Client: Which surface of the target does the binder cover?

Consultant: A helical face of the DNA-binding transcriptional repressor MarR, from the Bacteroidota/Chlorobiota group. It combines aliphatic and aromatic patches with a lysine- and arginine-rich edge. Structures and outcomes here are computed rather than measured, with each edit's effect inferred from how a structure prediction model rates the interface.

Client: The target sequence is MFSMKTSENIISDYFSNLEFTLKSYKKHLSSIFDKSSILITPDQWQVLDIIVNHKDIKYSEIAVISGKDIASVNRIIDLLNQKGYVSRQTDPNNRRRVILGVSNDGVKIHKRAGELINIESKKLLDGFKEKRIIKAGKDV

The starting minibinder is SRLEELKAIKAALEDELAGTKDQIKFYEDVLEAAEGVEDEPDDKERVKFAKTMLSNFKKSKKQLHQIIGIVENQMAQV

In silico complex, binder last:
């Protein structure tokens, strides 16, 4: 039986490779978070970041901005609420609307994780360059 | 028109290709800088990560060239 690989398969393979690349990056970020005792995942941080930066945001808007389906957003918000980072209250004037808030602990973990993400990108290259300069000075 | 749509798709793919090339360059620079100085466990983990990202982006670059070729063939048929 011939392989049915076609030009359309090349496009599908490209998007599969993008997904794998993103997973590899998130795995690296997860390792960094674990080493710093940050007990949320990169996906959970992404949702938290959206809530921090968007007043009165709806679940559907979080789904659009994050590119996640609504079930995934619900599950992540449930987890963030269970960890005490996000609060959830039904709007007393519209019981279908949920009002999301961020606790003081949520603000702190958001800032800590965001700083780690920014520093890691910079350290990935500059850290090795600095080590190389120090080694070259010792070999003189 | 169909040709204008294909031109817009090609331009977007070329923008993606340029970004992919920038990522390849970044991770190549990381691996070059790490050569001979990756002595801590965290350094080795970062090198392993950089190698994985570089391999993935090189594969993406090859795939984007193939997709652009498909779009160019469609443009020639319009």
């Amino acid at each position: 039986m011939f392989s049915m690989k076609t030009s359309e398969n090349i496009i599908s393979d490209y998007f599969s490779n993008l997904e794998f690349t993103l997973k590899s990056y998130k795995k690296h970020l997860s390792s960094i978070f674990d080493k710093s005792s940050i007990l949320i995942t990169p996906d959970q941080w992404q949702v938290l970041d959206i809530i921090v930066n968007h007043k009165d945001i709806k679940y559907s808007e979080i789904a659009v901005i994050s590119g996640k389906d609504i079930a995934s957003v619900n599950r992540i918000i449930d987890l963030l609420n269970q960890k005490g980072y996000v609060s959830r209250q039904t709007d007393p004037n519209n019981r279908r609307r949920v009002i999301l808030g961020v606790s003081n602990d949520g603000v702190k973990i958001h800032k800590r994780a965001g700083e780690l993400i920014n520093i890691e990108s910079k350290k990935l290259l500059d850290g090795f360059k600095e080590k190389r300069i120090i080694k070259a000075g010792k070999d003189v | 028109s169909r040709l204008e749509e294909l031109k817009a798709i090609k331009a977007a793919l070329e923008d993606e290709l340029a970004g992919t090339k920038d990522q390849i360059k970044f991770y190549e620079d990381v691996l070059e800088a790490a050569e001979g100085v990756e002595d801590e466990p965290d350094d080795k983990e970062r090198v392993k990560f950089a190698k994985t990202m570089l391999s993935n982006f090189k594969k993406s670059k090859k795939q984007l060239h193939q997709i652009i070729g498909i779009v160019e063939n469609q443009m020639a048929q319009v």

How do they meet?

Consultant: The binder's first helix lies against target Leu124, Leu125 and Phe128, and the following loop passes target Lys131, Arg132 and Lys135. Its second helix runs from that patch past target His28, Tyr25 and Tyr14 to Ser7. Each variant is compared with the template, the best design so far.

Client: What does R46D do in the second helix?

Consultant: Predicted binding is improved, and this becomes the template. Binder Arg46 forms a salt bridge with target Glu120 and rests against target Leu124 and Phe128. Aspartate keeps that packing but gives up the bridge, while binder Phe26 leaves target Leu124. These contacts don't explain the gain, though an acid may suit the positively charged surroundings.

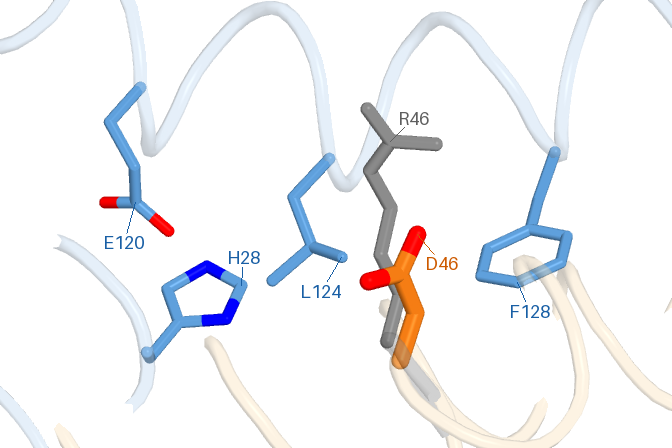
R46D near target Glu120, Leu124 and Phe128, with the old side chain gray, the new one orange and target residues blue, as in all close-ups. Each close-up shows one of several predicted models, with close polar atoms joined by dashes; the text follows the consensus of the predictions, so the two can differ.

Client: And V30Y, in the first helix?

Consultant: That brings a large predicted loss. Binder Val30 nestles among target Leu124, Leu125 and Phe128. Tyrosine loses Leu125, as does binder Phe26, and binder Ala33 comes off target Phe128. The loop picks up contacts, but the ring is probably too bulky for this site.

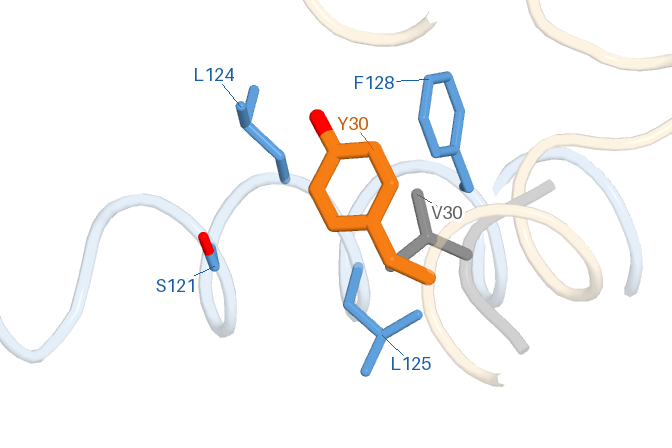
V30Y beside target Leu124, Leu125 and Phe128.

Client: What about D42L, early in the second helix?

Consultant: It is predicted to be severely damaging. Binder Asp42 forms a salt bridge with target Lys35, which uncharged leucine cannot do. The model finds no reliable placement for this variant, so its contacts are unknown, but the charge pair appears important.

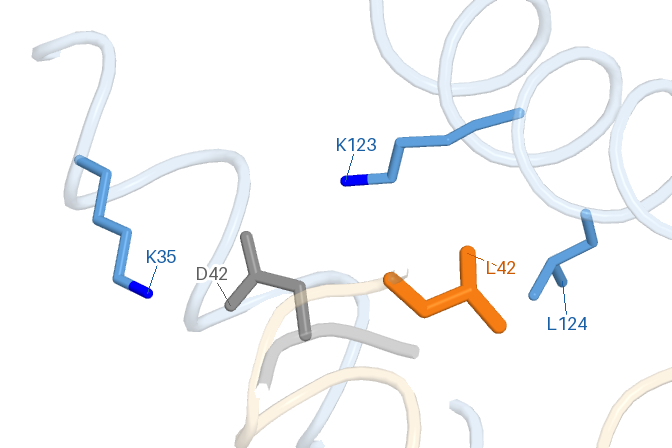
D42L with target Lys35, Lys123 and Leu124.

Client: How does A33G+D43E fare, with an edit in each helix?

Consultant: Predicted binding is greatly reduced. Binder Gly33 keeps the backbone hydrogen bond to target Arg132 but lacks the methyl that touches target Phe128. The longer binder Glu43 still packs, yet loses aspartate's salt bridge to target Lys131. Binder Asp42 also parts from target Lys35. Either edit could be responsible.

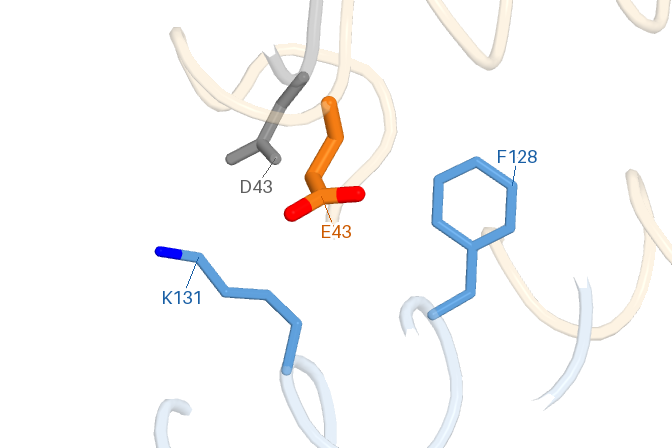
D43E next to target Phe128 and Lys131.

Client: And E38V+S60I, in the loop and second helix?

Consultant: The pair is predicted to be tolerated, with no gain, so the template stays. Binder position 38 only grazes target Phe128 either way. At binder position 60, isoleucine trades serine's hydrogen bond to target Asn17 for broader packing on target Tyr14, Asn17 and Leu18. Binder Gln63 takes over hydrogen bonding to that asparagine from binder Asn56, so the changes may balance.

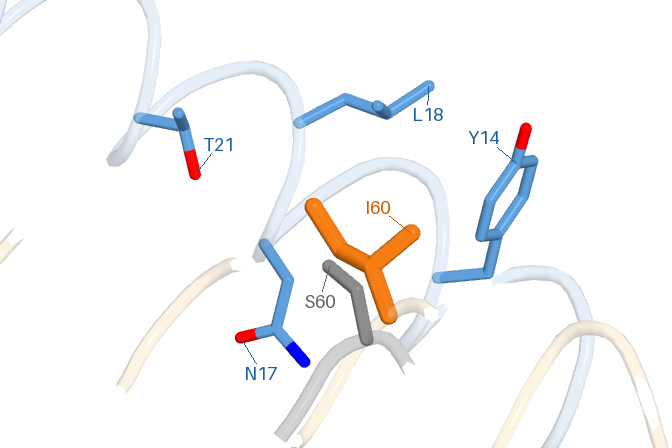
S60I among target Tyr14, Asn17 and Leu18.

Client: What happens with E35D+F49Y, also in the loop and second helix?

Consultant: They are predicted to be advantageous, and both join R46D in the template. Binder Asp35 retains the backbone hydrogen bond to target Arg132. Binder Tyr49 lies against target Tyr25, His28 and Leu124, just as phenylalanine does, while binder Met53 loses target Tyr25. The hydroxyl may suit this partly polar site, but no new contact explains the gain or singles out either edit.

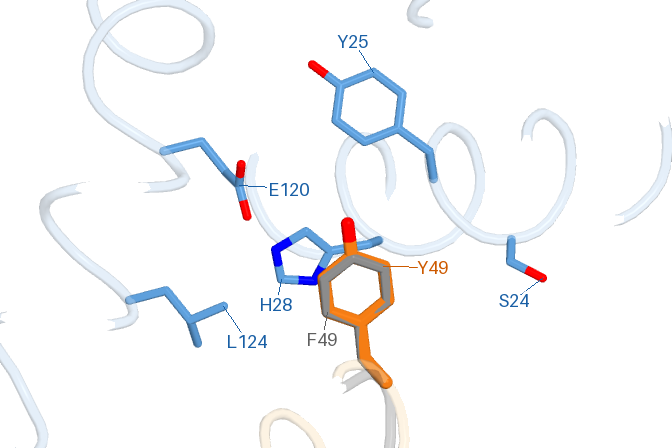
F49Y near target Tyr25, His28 and Leu124.

Client: What about K59H, farther along the second helix?

Consultant: Predicted binding is essentially unchanged, and the template keeps lysine. Either side chain leans on target Asn17, suggesting that this contact needs no full positive charge.

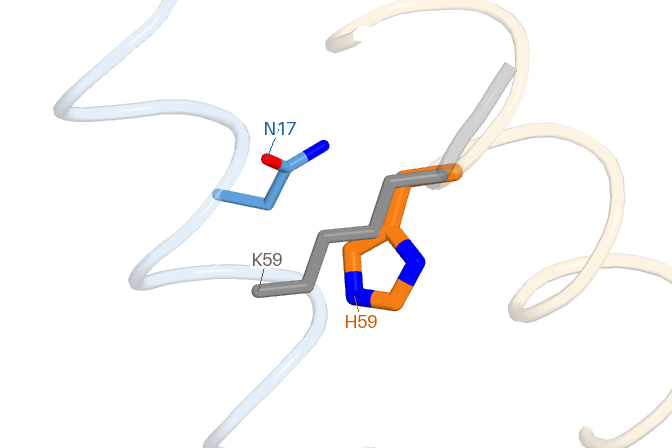
K59H beside target Asn17.

Client: And D35N in the loop?

Consultant: It is predicted to be tolerated, without displacing the template. Binder Asn35 preserves the hydrogen bond to target Arg132. That bond involves the backbone, which may be why the acid's charge is dispensable.

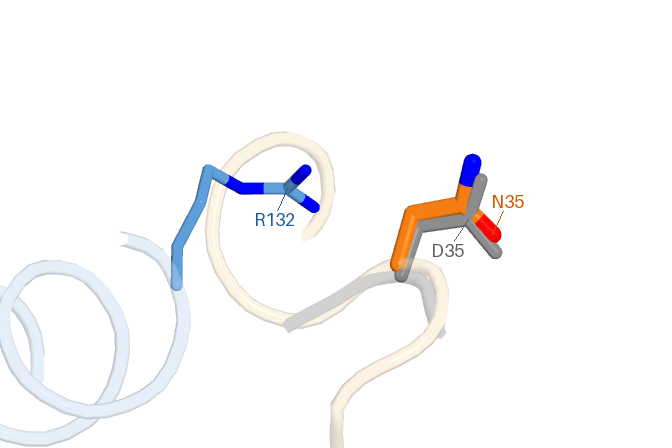
D35N beside target Arg132.

Client: What does E40W+E45Y do, around the start of the second helix?

Consultant: The result is a large predicted loss. Binder Glu40 only brushes target Lys131, and binder Glu45 has no stable partner. Tryptophan finds none either, and tyrosine just reaches target Ile134. The binder shifts, with its Phe26 leaving target Ser121 and Leu125 for Lys123, and its Val30 leaving target Leu124. Added bulk or lost negative charge could favor that rearrangement.

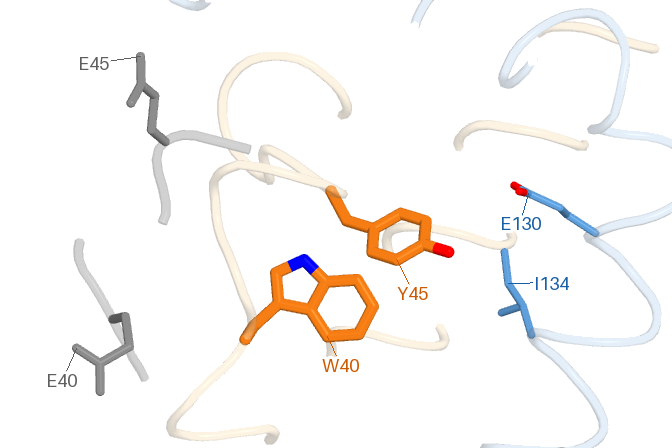
E40W+E45Y near target Glu130 and Ile134, with the old binder superimposed on the new pose.

Client: How about Y49I?

Consultant: Predicted binding is sharply reduced. Binder Tyr49 spans target Tyr25, His28 and Leu124, whereas isoleucine reaches only His28. Target Lys35 also switches its salt bridge from binder Asp42 to Asp46. A broad ring seems necessary to connect these parts of the target.

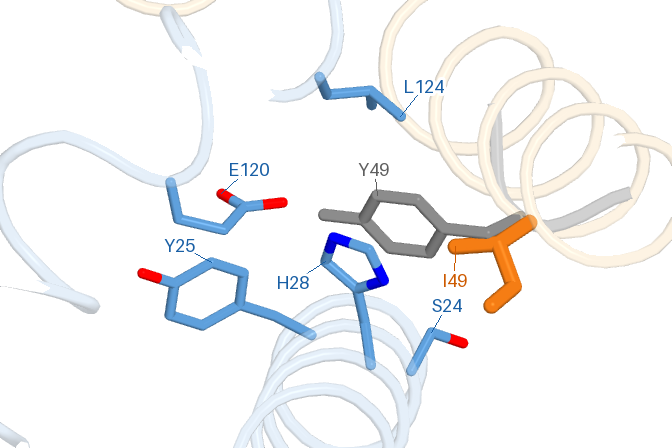
Y49I with target Tyr25, His28 and Leu124.

Client: And E4A+K59L, one in each helix?

Consultant: There is no appreciable predicted gain or loss, so the template stands. Binder position 4 makes no lasting target contact in either form, and binder Leu59 rests on target Asn17 as lysine does.

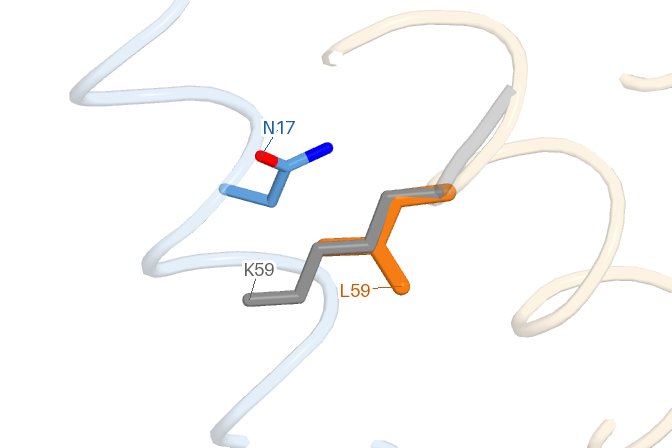
K59L next to target Asn17.

Client: What about F26R+I67E, again one in each helix?

Consultant: Together they are predicted to be heavily damaging. Binder Phe26 normally covers target Ser121 and Leu125, and binder Ile67 sits among target Ile10, Ile11 and Tyr14. The variant has no dependable modelled arrangement. Charges on these largely nonpolar patches are a plausible cause, though their separate costs are unknown.

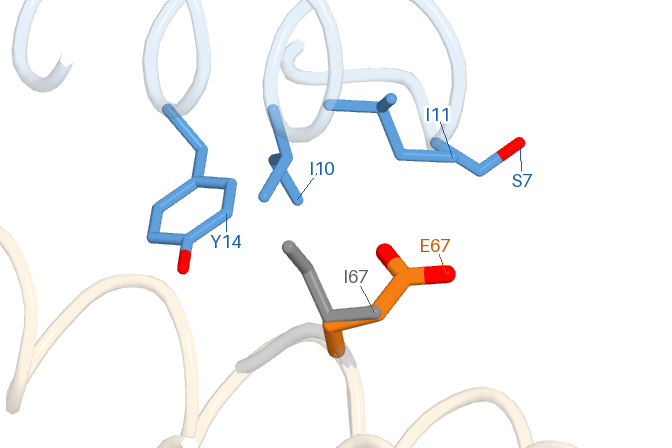
I67E near target Ile10, Ile11 and Tyr14, with the variant superimposed on the earlier design's pose.

Client: How does S60I+I67F compare?

Consultant: Predicted binding is reduced. Binder Ile60 again swaps a hydrogen bond for packing on target Tyr14, Asn17 and Leu18. Binder Phe67 touches the same target residues as isoleucine, Ile10, Ile11 and Tyr14. Since S60I is tolerated in the earlier pairing, a poorer fit of the ring is the likelier cause, but neither edit is tested alone.

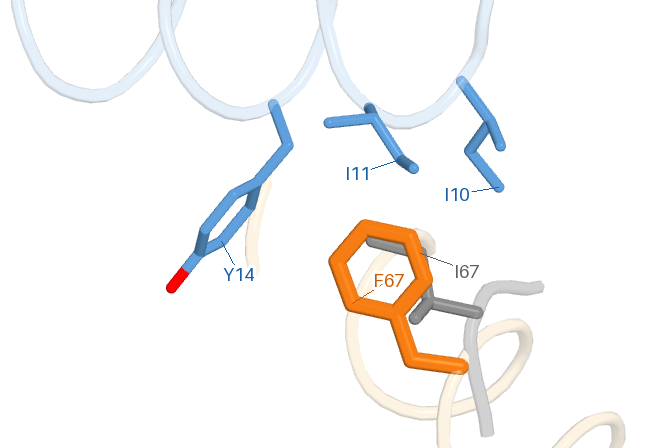
I67F against target Ile10, Ile11 and Tyr14.

Client: And D43T by itself?

Consultant: It gives a predicted loss. Binder Thr43 still touches target Phe128 and Lys131 but cannot form aspartate's salt bridge. Binder Asp42 pairs with target Lys131 instead, abandoning target Lys35, and binder Ala33 loses target Phe128. The neighboring aspartates seem to work best with a lysine each.

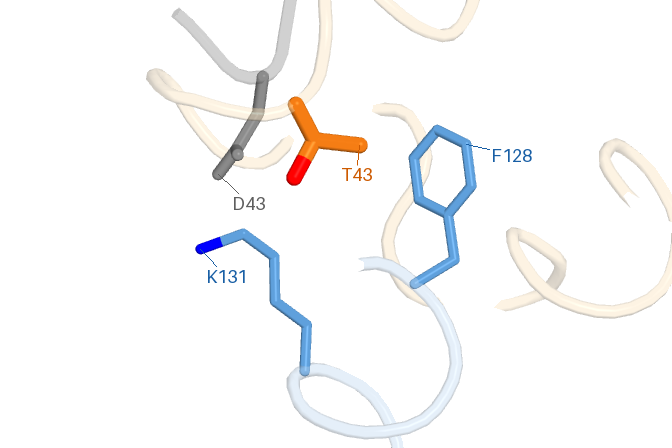
D43T beside target Phe128 and Lys131.

Client: What does A33G+Y49F do?

Consultant: This combination is predicted to be damaging. Binder Gly33 again loses target Phe128 while keeping its backbone bond. Binder Phe49 retains tyrosine's partners, and binder Met53 regains target Tyr25. The missing methyl, the missing hydroxyl or glycine's tendency to loosen a helix could each contribute.

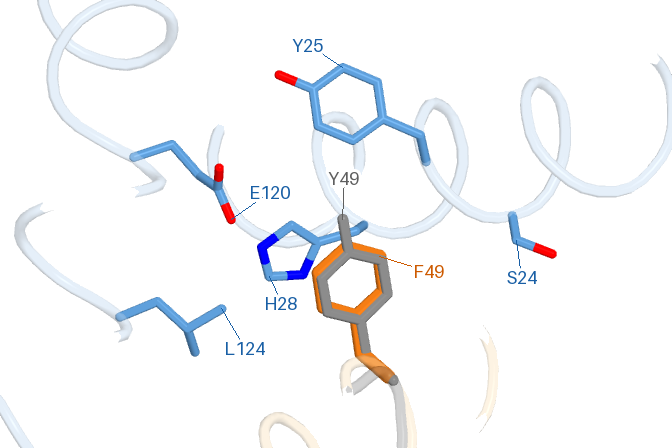
Y49F, from A33G+Y49F, near target Tyr25, His28 and Leu124.

Client: And Y27F+Y49F?

Consultant: Predicted binding is reduced. Binder position 27, in the first helix, only skims target Leu124 with either ring. Binder Phe49 keeps its neighbors and adds target Ser24, so lost packing is no explanation. Both variants containing Y49F fare worse, which hints that the hydroxyl helps, but each carries another edit.

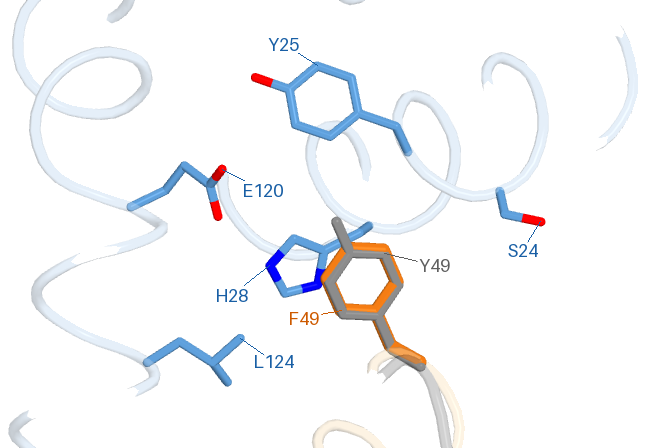
Y49F, from Y27F+Y49F, near target Ser24, Tyr25, His28 and Leu124.

Client: What about D35K+E45M?

Consultant: A large predicted loss follows. Binder Lys35 loses the backbone bond to target Arg132, as does binder Ala33, while binder position 45 still has no stable partner. Binder Val37 leaves target Lys135, and binder Asp42 leaves target Lys35. Lysine may be repelled by this basic edge, though removing the acid at binder position 45 could also matter.

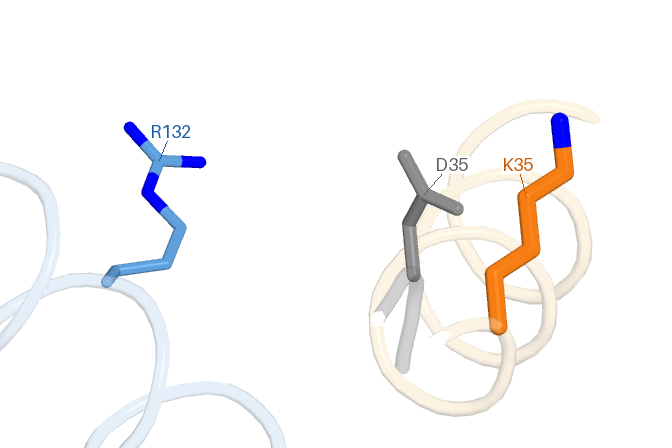
D35K with target Arg132.

Client: And K59L on its own?

Consultant: It is predicted to be tolerated, leaving the template in place. Binder Leu59 maintains the contact with target Asn17, consistent with its result alongside E4A.

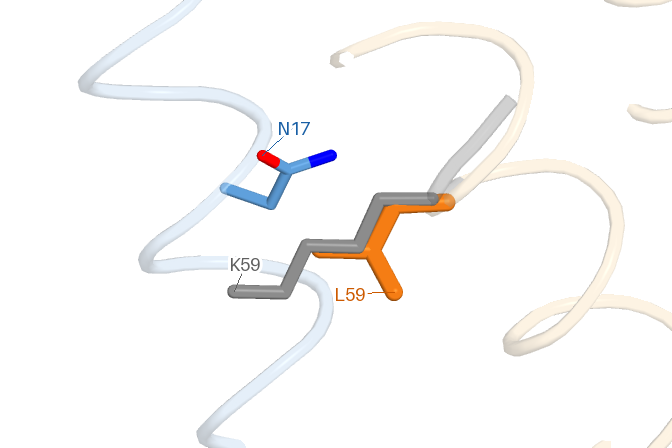
K59L beside target Asn17.

Client: How about K59R?

Consultant: Predicted binding stays about the same, so lysine remains. Binder Arg59 keeps the packing and adds a hydrogen bond to target Asn17. That bond may bring little because water can satisfy the same groups.

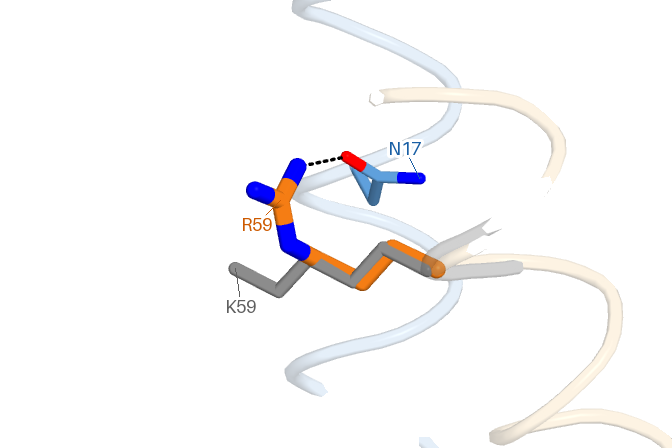
K59R beside target Asn17.

Client: Which design comes out best overall?

Consultant: The template carrying E35D+R46D+F49Y, whose interface is confidently modelled and whose predicted binding is improved over the start. Its sequence is SRLEELKAIKAALEDELAGTKDQIKFYEDVLEAADGVEDEPDDKEDVKYAKTMLSNFKKSKKQLHQIIGIVENQMAQV

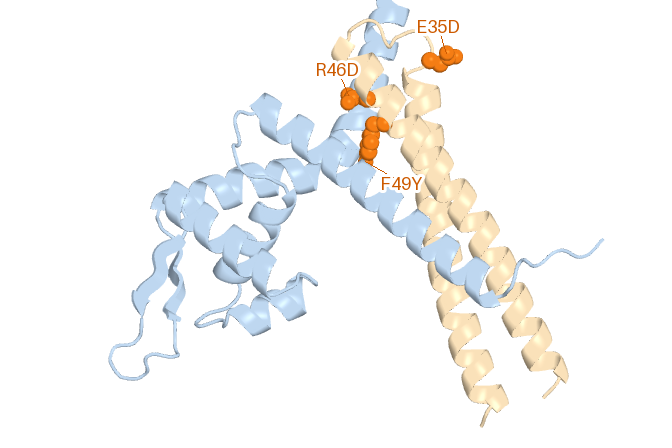
The whole final complex, with the target pale blue, the binder pale orange and side chains that differ from the start shown as orange spheres.

Client: So what does this target want from a binder?

Consultant: The predictions favor close nonpolar packing supported by well-placed acids. Around target Leu124, Leu125 and Phe128, that means a compact side chain like binder Val30, with Phe26 and Ala33 probably contributing. Binder position 49 needs an aromatic ring spanning target Tyr25, His28 and Leu124, tentatively tyrosine. Isoleucine at binder position 67 appears to suit target Ile10, Ile11 and Tyr14, although that evidence comes from paired edits.

The predictions also favor aspartates at binder positions 42 and 43, facing target Lys35 and Lys131, and aspartate over arginine at 46. The loop's backbone should stay within reach of target Arg132, with aspartate or asparagine at binder position 35. Binder position 59 accepts varied side chains.

The changes to avoid are extra bulk at binder position 30, loss of the ring at 49 and removal of the acid at 42 or 43. Paired edits also caution against charges on the nonpolar patches, lysine at binder position 35, and replacing binder Glu40 and Glu45 with large aromatics.